Nanobody variants against a Comamonadaceae thioredoxin domain-containing protein

A proline in the loop between a helix and a strand marks the site on the target, a thioredoxin domain-containing protein from Comamonadaceae. The binder is a 122-residue nanobody. All structures and effects on binding are computed rather than measured.

Target sequence: MLISNTPSSNSLLVVCLCADWCGVCREYLDRFDQVKALILADDPNARFLWIDVEDDADLLHPMDVDDFPTLLIAMGDNPHFFGPLVPQAQTLERMIRTALKATANEGLADPNLRALVGRIQTEKTDP

Starting nanobody: EVQVVESGGGLVQPGGSLRLSCAASGFTVPFSTLVYGWYRQAPGNQHERVAIITSSGWTNYPDSVKGRFTISRDNAKNTGYLQMNSLKSEDTAVYYCATIIVLRGGDGILYWGQGTQVTVSS

Predicted starting complex, target first:
């Protein structure tokens, strides 16, 4: 029996920005998937996305991401973290748990990041 | 019809062991792609996740059970397991198995069983 209860505007979004040619990215994918499984086990409405910066350059424009992996963590439409992260599962989990404890007032105010979050929520909804 | 059924609960003395089973059926995806989770709920408490195992075999446990509980899976039998050793009275709870399908949109779907009672009593 499945019960899915989507919180309204505060659902977790975690995005890894990487490049297909990057060796660190290829090694990180499994660790990202481990954290995804762990978080989805407690919150199935969370979304974890892996975005290739070359395949989705138009989505990311005007942002230019050169450090991999770069993580974007948002609650609803509010970005809480954006930047490079050491490629370890425990580091990502800790960053996510910090974002889950944060209030809306603790989000990042950068309008370009808010616009990026909005574009991701709109463009990467996959049926 | 998708079903998740737990078994193996019962009464055990402190320091004893139990093995719980989680039979999954009716899924349209290969069983080897599922993620299994074990959860427990004692009266008056919220659910606590006590183990997870991914399709790749990666496992995770909270500190409260680490070293005492072991999750495993047998894909040929469509079954997940939770081996519980060195049981304490604090482990008394209804134990639930959930299977998790990870969707292409990045979110998940959980299928829960009915639960099985574990009672650790001296």
């Amino acid at each position: 029996m499945l019960i899915s209860n989507t919180p309204s505007s505060n659902s977790l979004l975690v995005v890894c920005l990487c490049a297909d040619w990057c060796g660190v990215c290829r090694e990180y994918l499994d660790r990202f998937d481990q954290v995804k499984a762990l978080i989805l086990a407690d919150d199935p409405n969370a979304r974890f996305l892996w975005i290739d910066v070359e395949d989705d350059a138009d989505l990311l424009h005007p942002m230019d991401v050169d450090d991999f992996p770069t993580l974007l963590i948002a609650m609803g439409d509010n970005p809480h973290f954006f930047g490079p992260l050491v490629p370890q599962a425990q580091t990502l989990e800790r960053m996510i748990r910090t974002a889950l404890k944060a209030t809306a007032n603790e989000g990042l105010a950068d309008p370009n990041l808010r616009a990026l979050v909005g574009r991701i929520q709109t463009e990467k909804t996959d049926p | 019809e998708v079903q998740v059924v737990e078994s193996g609960g019962g009464l055990v003395q402190p320091g004893g062991s139990l093995r719980l089973s989680c039979a999954a059926s009716g899924f349209t995806v290969p069983f080897s792609t599922l993620v299994y989770g074990w959860y427990r709920q004692a009266p008056g408490n919220q659910h606590e996740r006590v183990a997870i195992i991914t399709s790749s075999g990666w496992t995770n446990y909270p500190d409260s059970v680490k070293g005492r509980f072991t999750i495993s899976r047998d894909n040929a039998k469509n079954t997940g397991y939770l081996q519980m050793n060195s049981l304490k009275s604090e482990d008394t709870a209804v134990y639930y198995c959930a299977t998790i399908i990870v969707l292409r949109g990045g979110d998940g779907i959980l299928y829960w069983g009915q639960g099985t009672q574990v009672t650790v009593s001296s």

Numbering runs sequentially along each chain, without an antibody scheme. In the starting design, CDR3 residues I100 and V102 lie on the target helix, L110 rests on the proline, P44, and G105, G106 and G108 make backbone hydrogen bonds to target R47, F48 and P44. CDR2 residues I52, W58 and N60 cover target Q34, A37 and L38. From the framework, Y39 hydrogen-bonds to the backbone of target A41, and R49 forms a salt bridge with target D42. Each round mutates the baseline, meaning the best design so far.

Round 1 changes R to Q at position 104 in CDR3, and the predicted effect is to reduce binding sharply. The arginine only grazes target D126, yet the variant cannot be placed reliably on the target. Losing a positive charge near an aspartate may contribute, but so light a contact does not explain so large a drop.

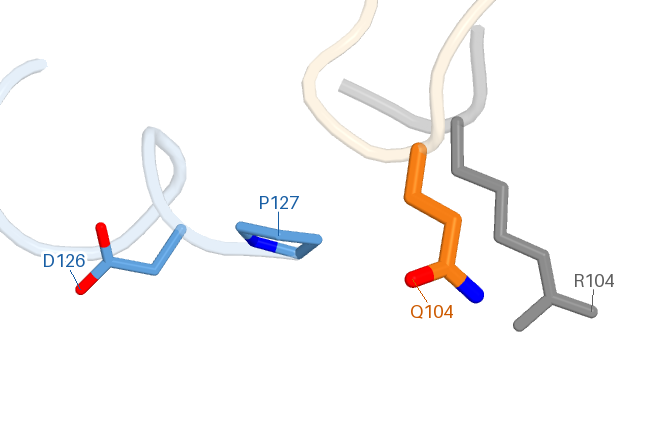
R to Q at position 104 near target D126 and P127, with the old side chain gray, the new one orange and target residues blue. The close-ups each come from a single predicted structure, whose polar contacts are dashed; only those that persist from model to model count as bonds in the text.

Round 2 assesses G to S at position 105 in CDR3; the variant is predicted to bind more strongly than the baseline. Both residues make the same backbone hydrogen bond to target R47, so the contacts leave the gain unexplained. Serine is less flexible than glycine and may steady the loop beside the target strand. S105 is carried forward.

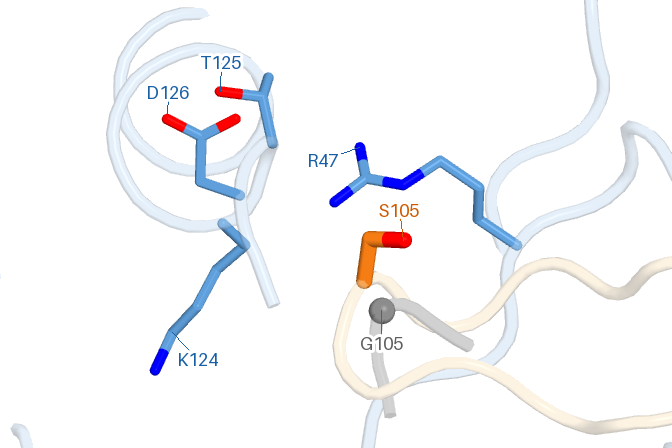
G to S at position 105, with target R47, K124, T125 and D126.

In round 3, I to L at position 100 with V to I at position 102 appears highly beneficial to modelled binding. Position 100 moves its contact from target A41 to L40, while position 102 stays on K36 and L40 with one more carbon. Binder V35 and Y39 lose their packing against target A37 and A41. The pair plausibly fits the nonpolar surface around L40 better, though neither mutation can be credited alone. Both enter the baseline.

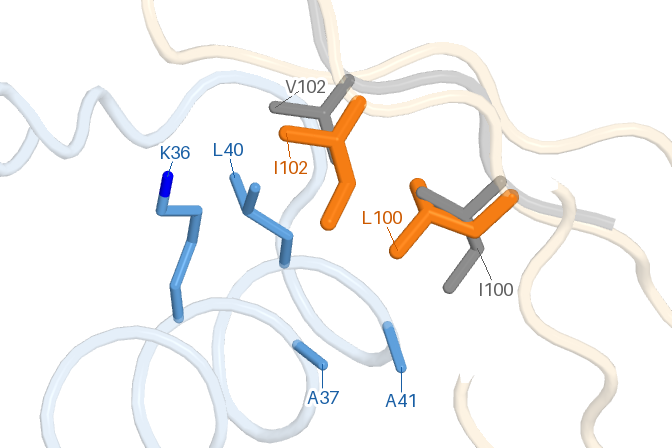
I to L at position 100 and V to I at position 102, with target K36, A37, L40 and A41.

If the binder acquires W to L at position 58 and D to Q at position 107, as in round 4, the complex is expected to be far less stable. In the baseline, W58 lies against target Q34 and hydrogen-bonds to it, and D107 in CDR3 rests against target R47. The variant has no dependable binding geometry. It gives up both an aromatic ring and a negative charge beside an arginine, and either could matter.

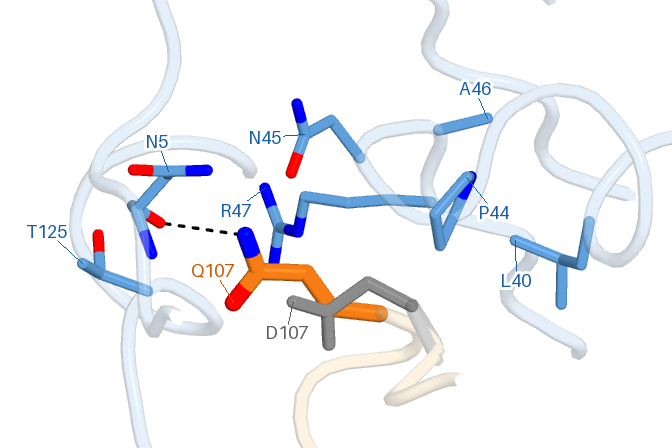
D to Q at position 107, with target P44, N45, A46 and R47.

Round 5 combines W to M at position 58 with D to R at position 107; computed affinity falls far below the baseline. Methionine scarcely reaches target Q34, and binder I52 leaves target L38. R107 stays against target R47 and adds a salt bridge to D126, while binder residues 103 to 105 gain contacts with target T125 and D126. These additions at the target's tail apparently do not offset looser helix packing or a positive charge beside R47.

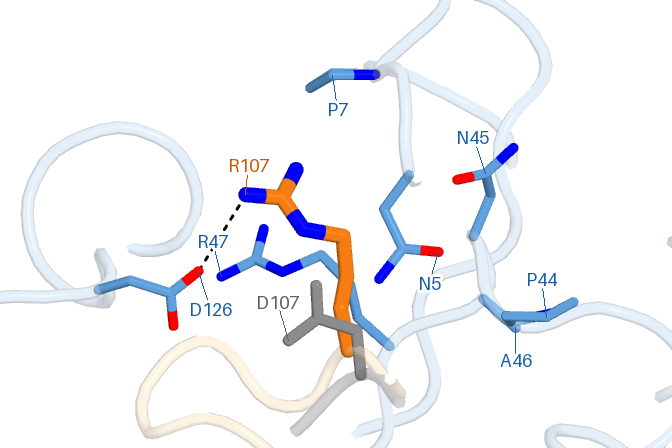
D to R at position 107, with target P44, R47 and D126.

Round 6 sets L to Y at position 100 against the baseline: the variant is predicted to bind far more weakly. Leucine sits on target L40, whereas tyrosine yields no well-defined complex. The space against the helix is probably too tight for a long, rigid ring with a polar tip.

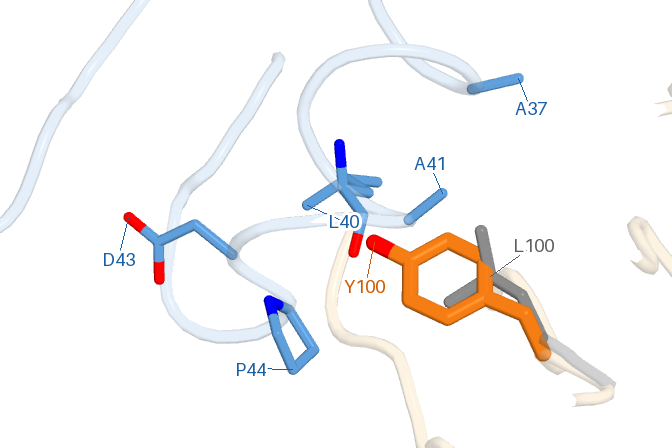
L to Y at position 100, laid onto the earlier design's pose, with target A37, L40, A41 and P44.

What W to F at position 58 does to predicted binding in round 7 is essentially nothing. Phenylalanine keeps the packing against target Q34 but cannot make the hydrogen bond. This suggests that a flat aromatic face matters here and that the bond is dispensable. The baseline retains tryptophan.

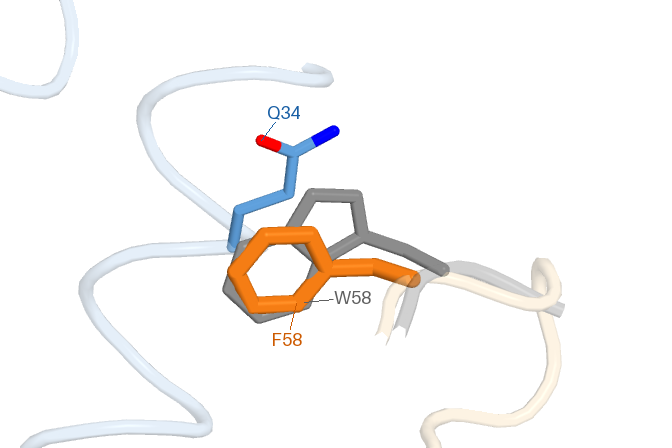
W to F at position 58, with target Q34.

Round 8 assesses G to A at position 108 in CDR3; the variant is expected to bind much less strongly than the baseline. G108 shares a main-chain hydrogen bond with target P44, and one added methyl group leaves the binder's placement uncertain. The loop likely needs either the close approach or the backbone angles that glycine allows.

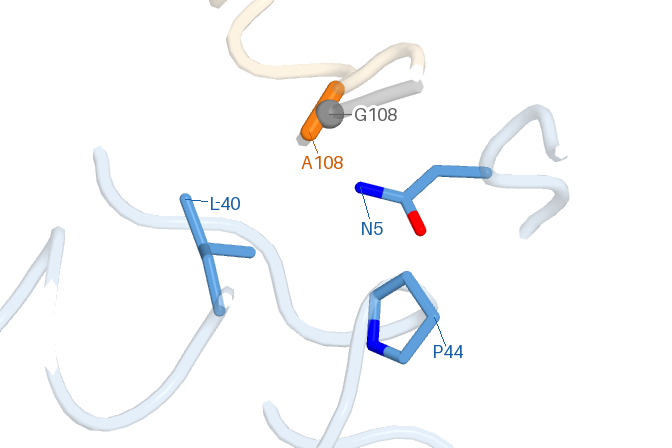
G to A at position 108, with target N5, L40 and P44.

In round 9, W to L at position 58 with I to F at position 102 appears severely detrimental to computed binding. The original residues cover target Q34, K36 and L40 along the helix, and no credible arrangement emerges for their replacements. Phenylalanine may crowd the helix, but L58 also features in round 4, so the cost of F102 itself is unknown.

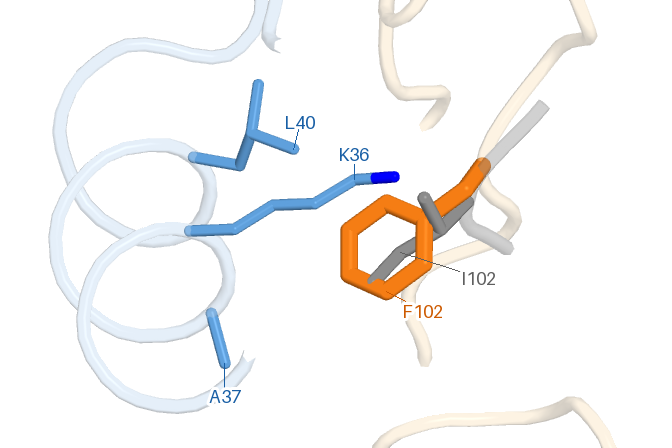
I to F at position 102, with target K36, A37 and L40.

With R to G at position 104 and S to F at position 105 in round 10, the complex is predicted to be less stable. R104 leans on target P127 in the current baseline, and glycine makes no lasting contact. F105 preserves the backbone hydrogen bond to target R47. The lost contact, a looser loop or the bulky ring could each account for the decline.

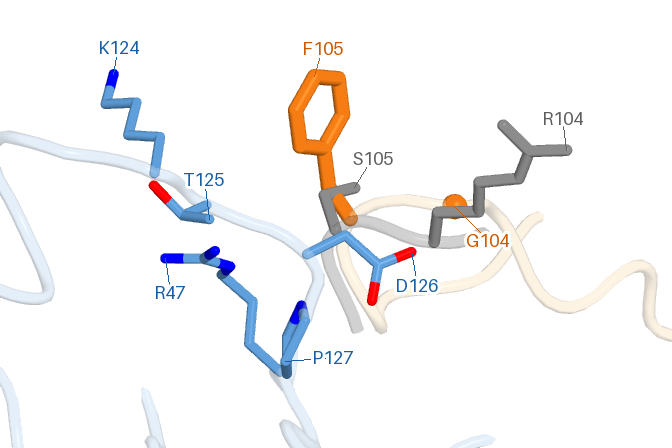
R to G at position 104 and S to F at position 105, with target R47, D126 and P127.

Round 11 introduces G to R at position 106; modelled affinity drops steeply. The main-chain hydrogen bond to target F48 gives way to a contact with P127, and the binder shifts. S105 and G108 lose their bonds to target R47 and P44, and I102 leaves target L40. New packing by binder V35, Y39 and Y111 does not compensate. A large side chain here seems to pry CDR3 off the target strand.

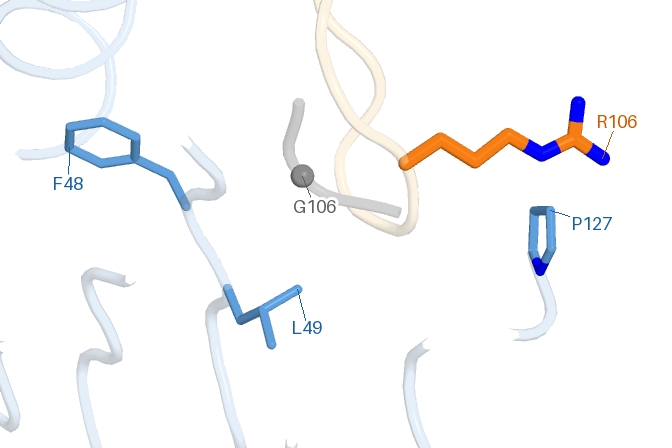
G to R at position 106, with target F48, L49 and P127.

Round 12 compares I to L at position 102 plus S to K at position 105 with the baseline: predicted binding is weaker. K105 keeps the backbone bond to target R47, but L102 only brushes K36 and L40, where isoleucine sits snugly. Leucine is the same size but branches farther from the backbone, which points to shape, although a cost from the lysine cannot be excluded.

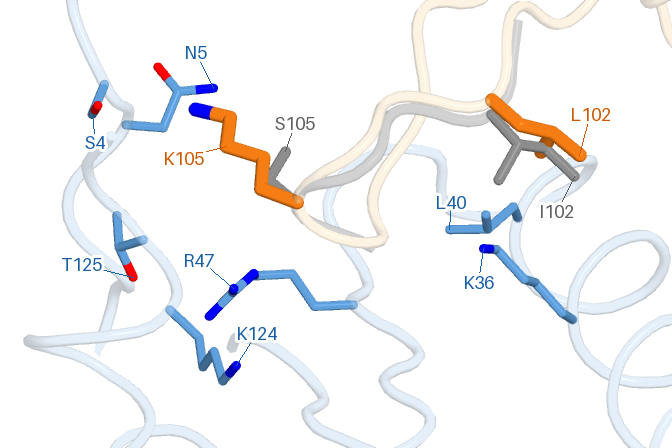
I to L at position 102 and S to K at position 105, with target K36, L40 and R47.

Round 13 pairs L to M at position 100 with G to F at position 106, and the computed effect is to reduce binding greatly. The baseline residues contact target L40 and the backbone of F48, while the variant finds no settled position. Bulk at 106 is the likelier cause given round 11, but methionine is not tested separately.

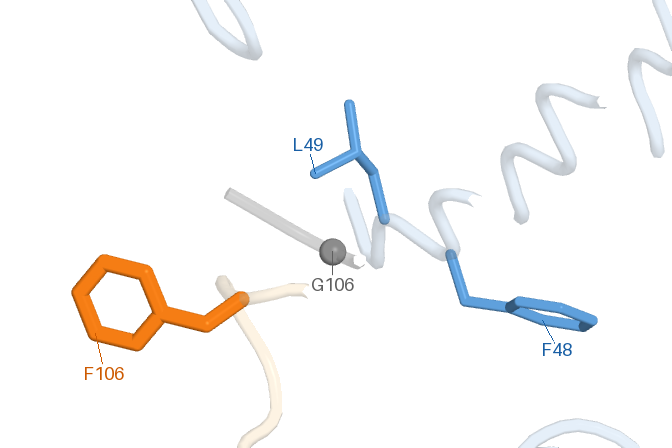
G to F at position 106, with target F48 and L49.

Round 14 assesses I to G at position 102; the variant is predicted to bind far less strongly. Packing against target K36 and L40 dwindles to a faint touch on K36, and the binder moves. It loses the R49 salt bridge to target D42 and the W58 hydrogen bond to Q34. Binder Y39 switches its hydrogen bond from target A41 to A37, and binder S56 gains one to D30. The isoleucine side chain thus appears to hold the wider interface in register.

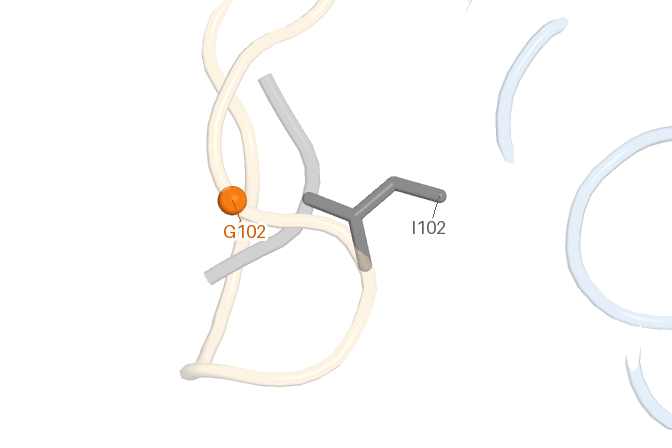
I to G at position 102, with the old binder laid onto the new pose and no target residue near enough to draw.

In round 15, L to H at position 100 with R to N at position 104 appears strongly detrimental to predicted binding. The mutations replace side chains that touch target L40 and P127, and the resulting complex is poorly defined. Polar histidine should be a poor partner for L40, but round 1 shows that an amide at 104 can be costly by itself.

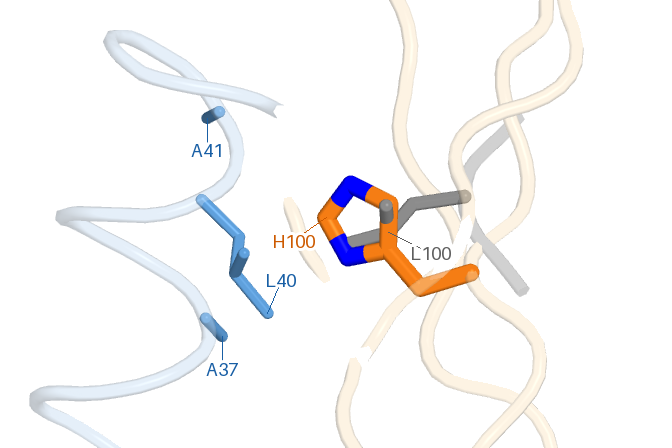
L to H at position 100, with target A37, L40 and A41.

If the binder acquires Y to V at position 36 and I to R at position 101, as in round 16, the complex is expected to be more stable. Neither position, in CDR1 and CDR3 respectively, touches the target consistently before or after, and binder I52 loses its contact with target A37. The contacts do not explain the gain, which may reflect an indirect effect of either mutation on loop shape. Both are carried forward.

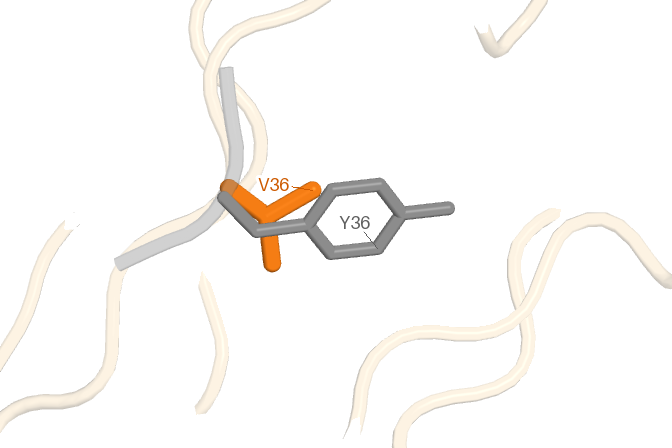
Y to V at position 36, with no target residue near enough to draw.

Round 17 introduces W to L at position 58 alone; predicted affinity falls far below the new baseline. Tryptophan rests on target Q34, whereas leucine meets D30 in a displaced complex, with added helix contacts from binder V35, Y39 and R49. Taken with the tolerance of phenylalanine, this suggests that an aromatic ring helps fix CDR2 on the helix. Leucine here may also account for much of the loss in rounds 4 and 9.

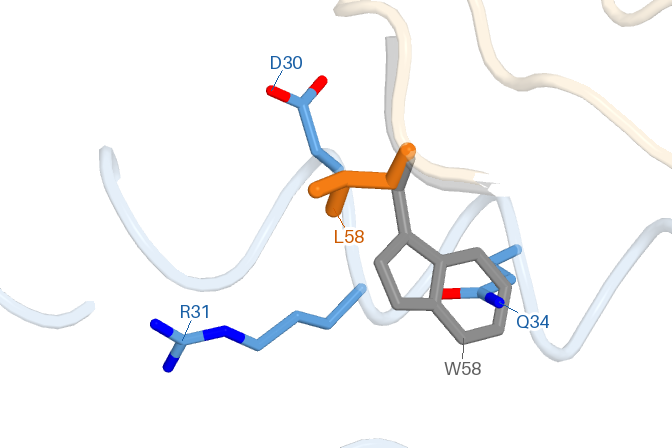
W to L at position 58, with the old binder laid onto the new pose and target D30, R31 and Q34.

Round 18 sets G to L at position 108 plus L to F at position 110 against the baseline: modelled binding is far weaker. Both original residues engage target P44, one through its backbone and one through packing, and the variant has no reliable bound position. Since even alanine is poorly tolerated at 108, leucine there is probably cause enough, leaving the effect of F110 open.

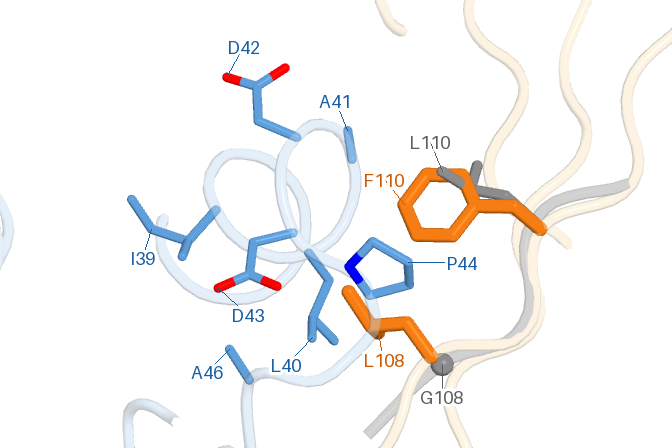
G to L at position 108 and L to F at position 110, laid onto the earlier design's pose, with target L40, A41 and P44.

The best design overall is that of round 16, which is predicted to bind far better than the start. It carries V36, L100, R101, I102 and S105.

Final nanobody: EVQVVESGGGLVQPGGSLRLSCAASGFTVPFSTLVVGWYRQAPGNQHERVAIITSSGWTNYPDSVKGRFTISRDNAKNTGYLQMNSLKSEDTAVYYCATLRILRSGDGILYWGQGTQVTVSS

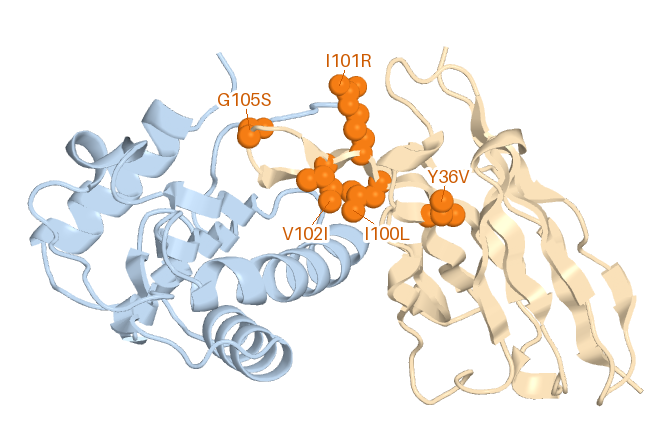
The whole final complex, with the target pale blue, the binder pale orange and side chains that differ from the start as orange spheres.

The predictions favor a binder that packs closely on the target helix and lays its CDR3 backbone along the adjoining loop and strand. On the helix, they favor leucine at 100 and isoleucine at 102 around target L40 and K36, and tryptophan or phenylalanine at 58 against Q34. Along the loop and strand, they favor glycine at 106 and 108, bonded to target F48 and P44, and serine at 105, bonded to R47. R104 and the pair V36 and R101 are also preferred, for reasons the contacts leave unclear. Binder Y39, R49, I52, N60, D107 and L110 complete the interface, but none is varied alone.

The predictions argue against a side chain at 106 or 108, tyrosine at 100, glycine at 102, glutamine at 104 and loss of the ring at 58. Histidine at 100 and leucine or phenylalanine at 102 are suspect, though seen only in pairs. Extra contacts with the target's tail are not expected to make up for disturbing the helix packing or the backbone hydrogen bonds.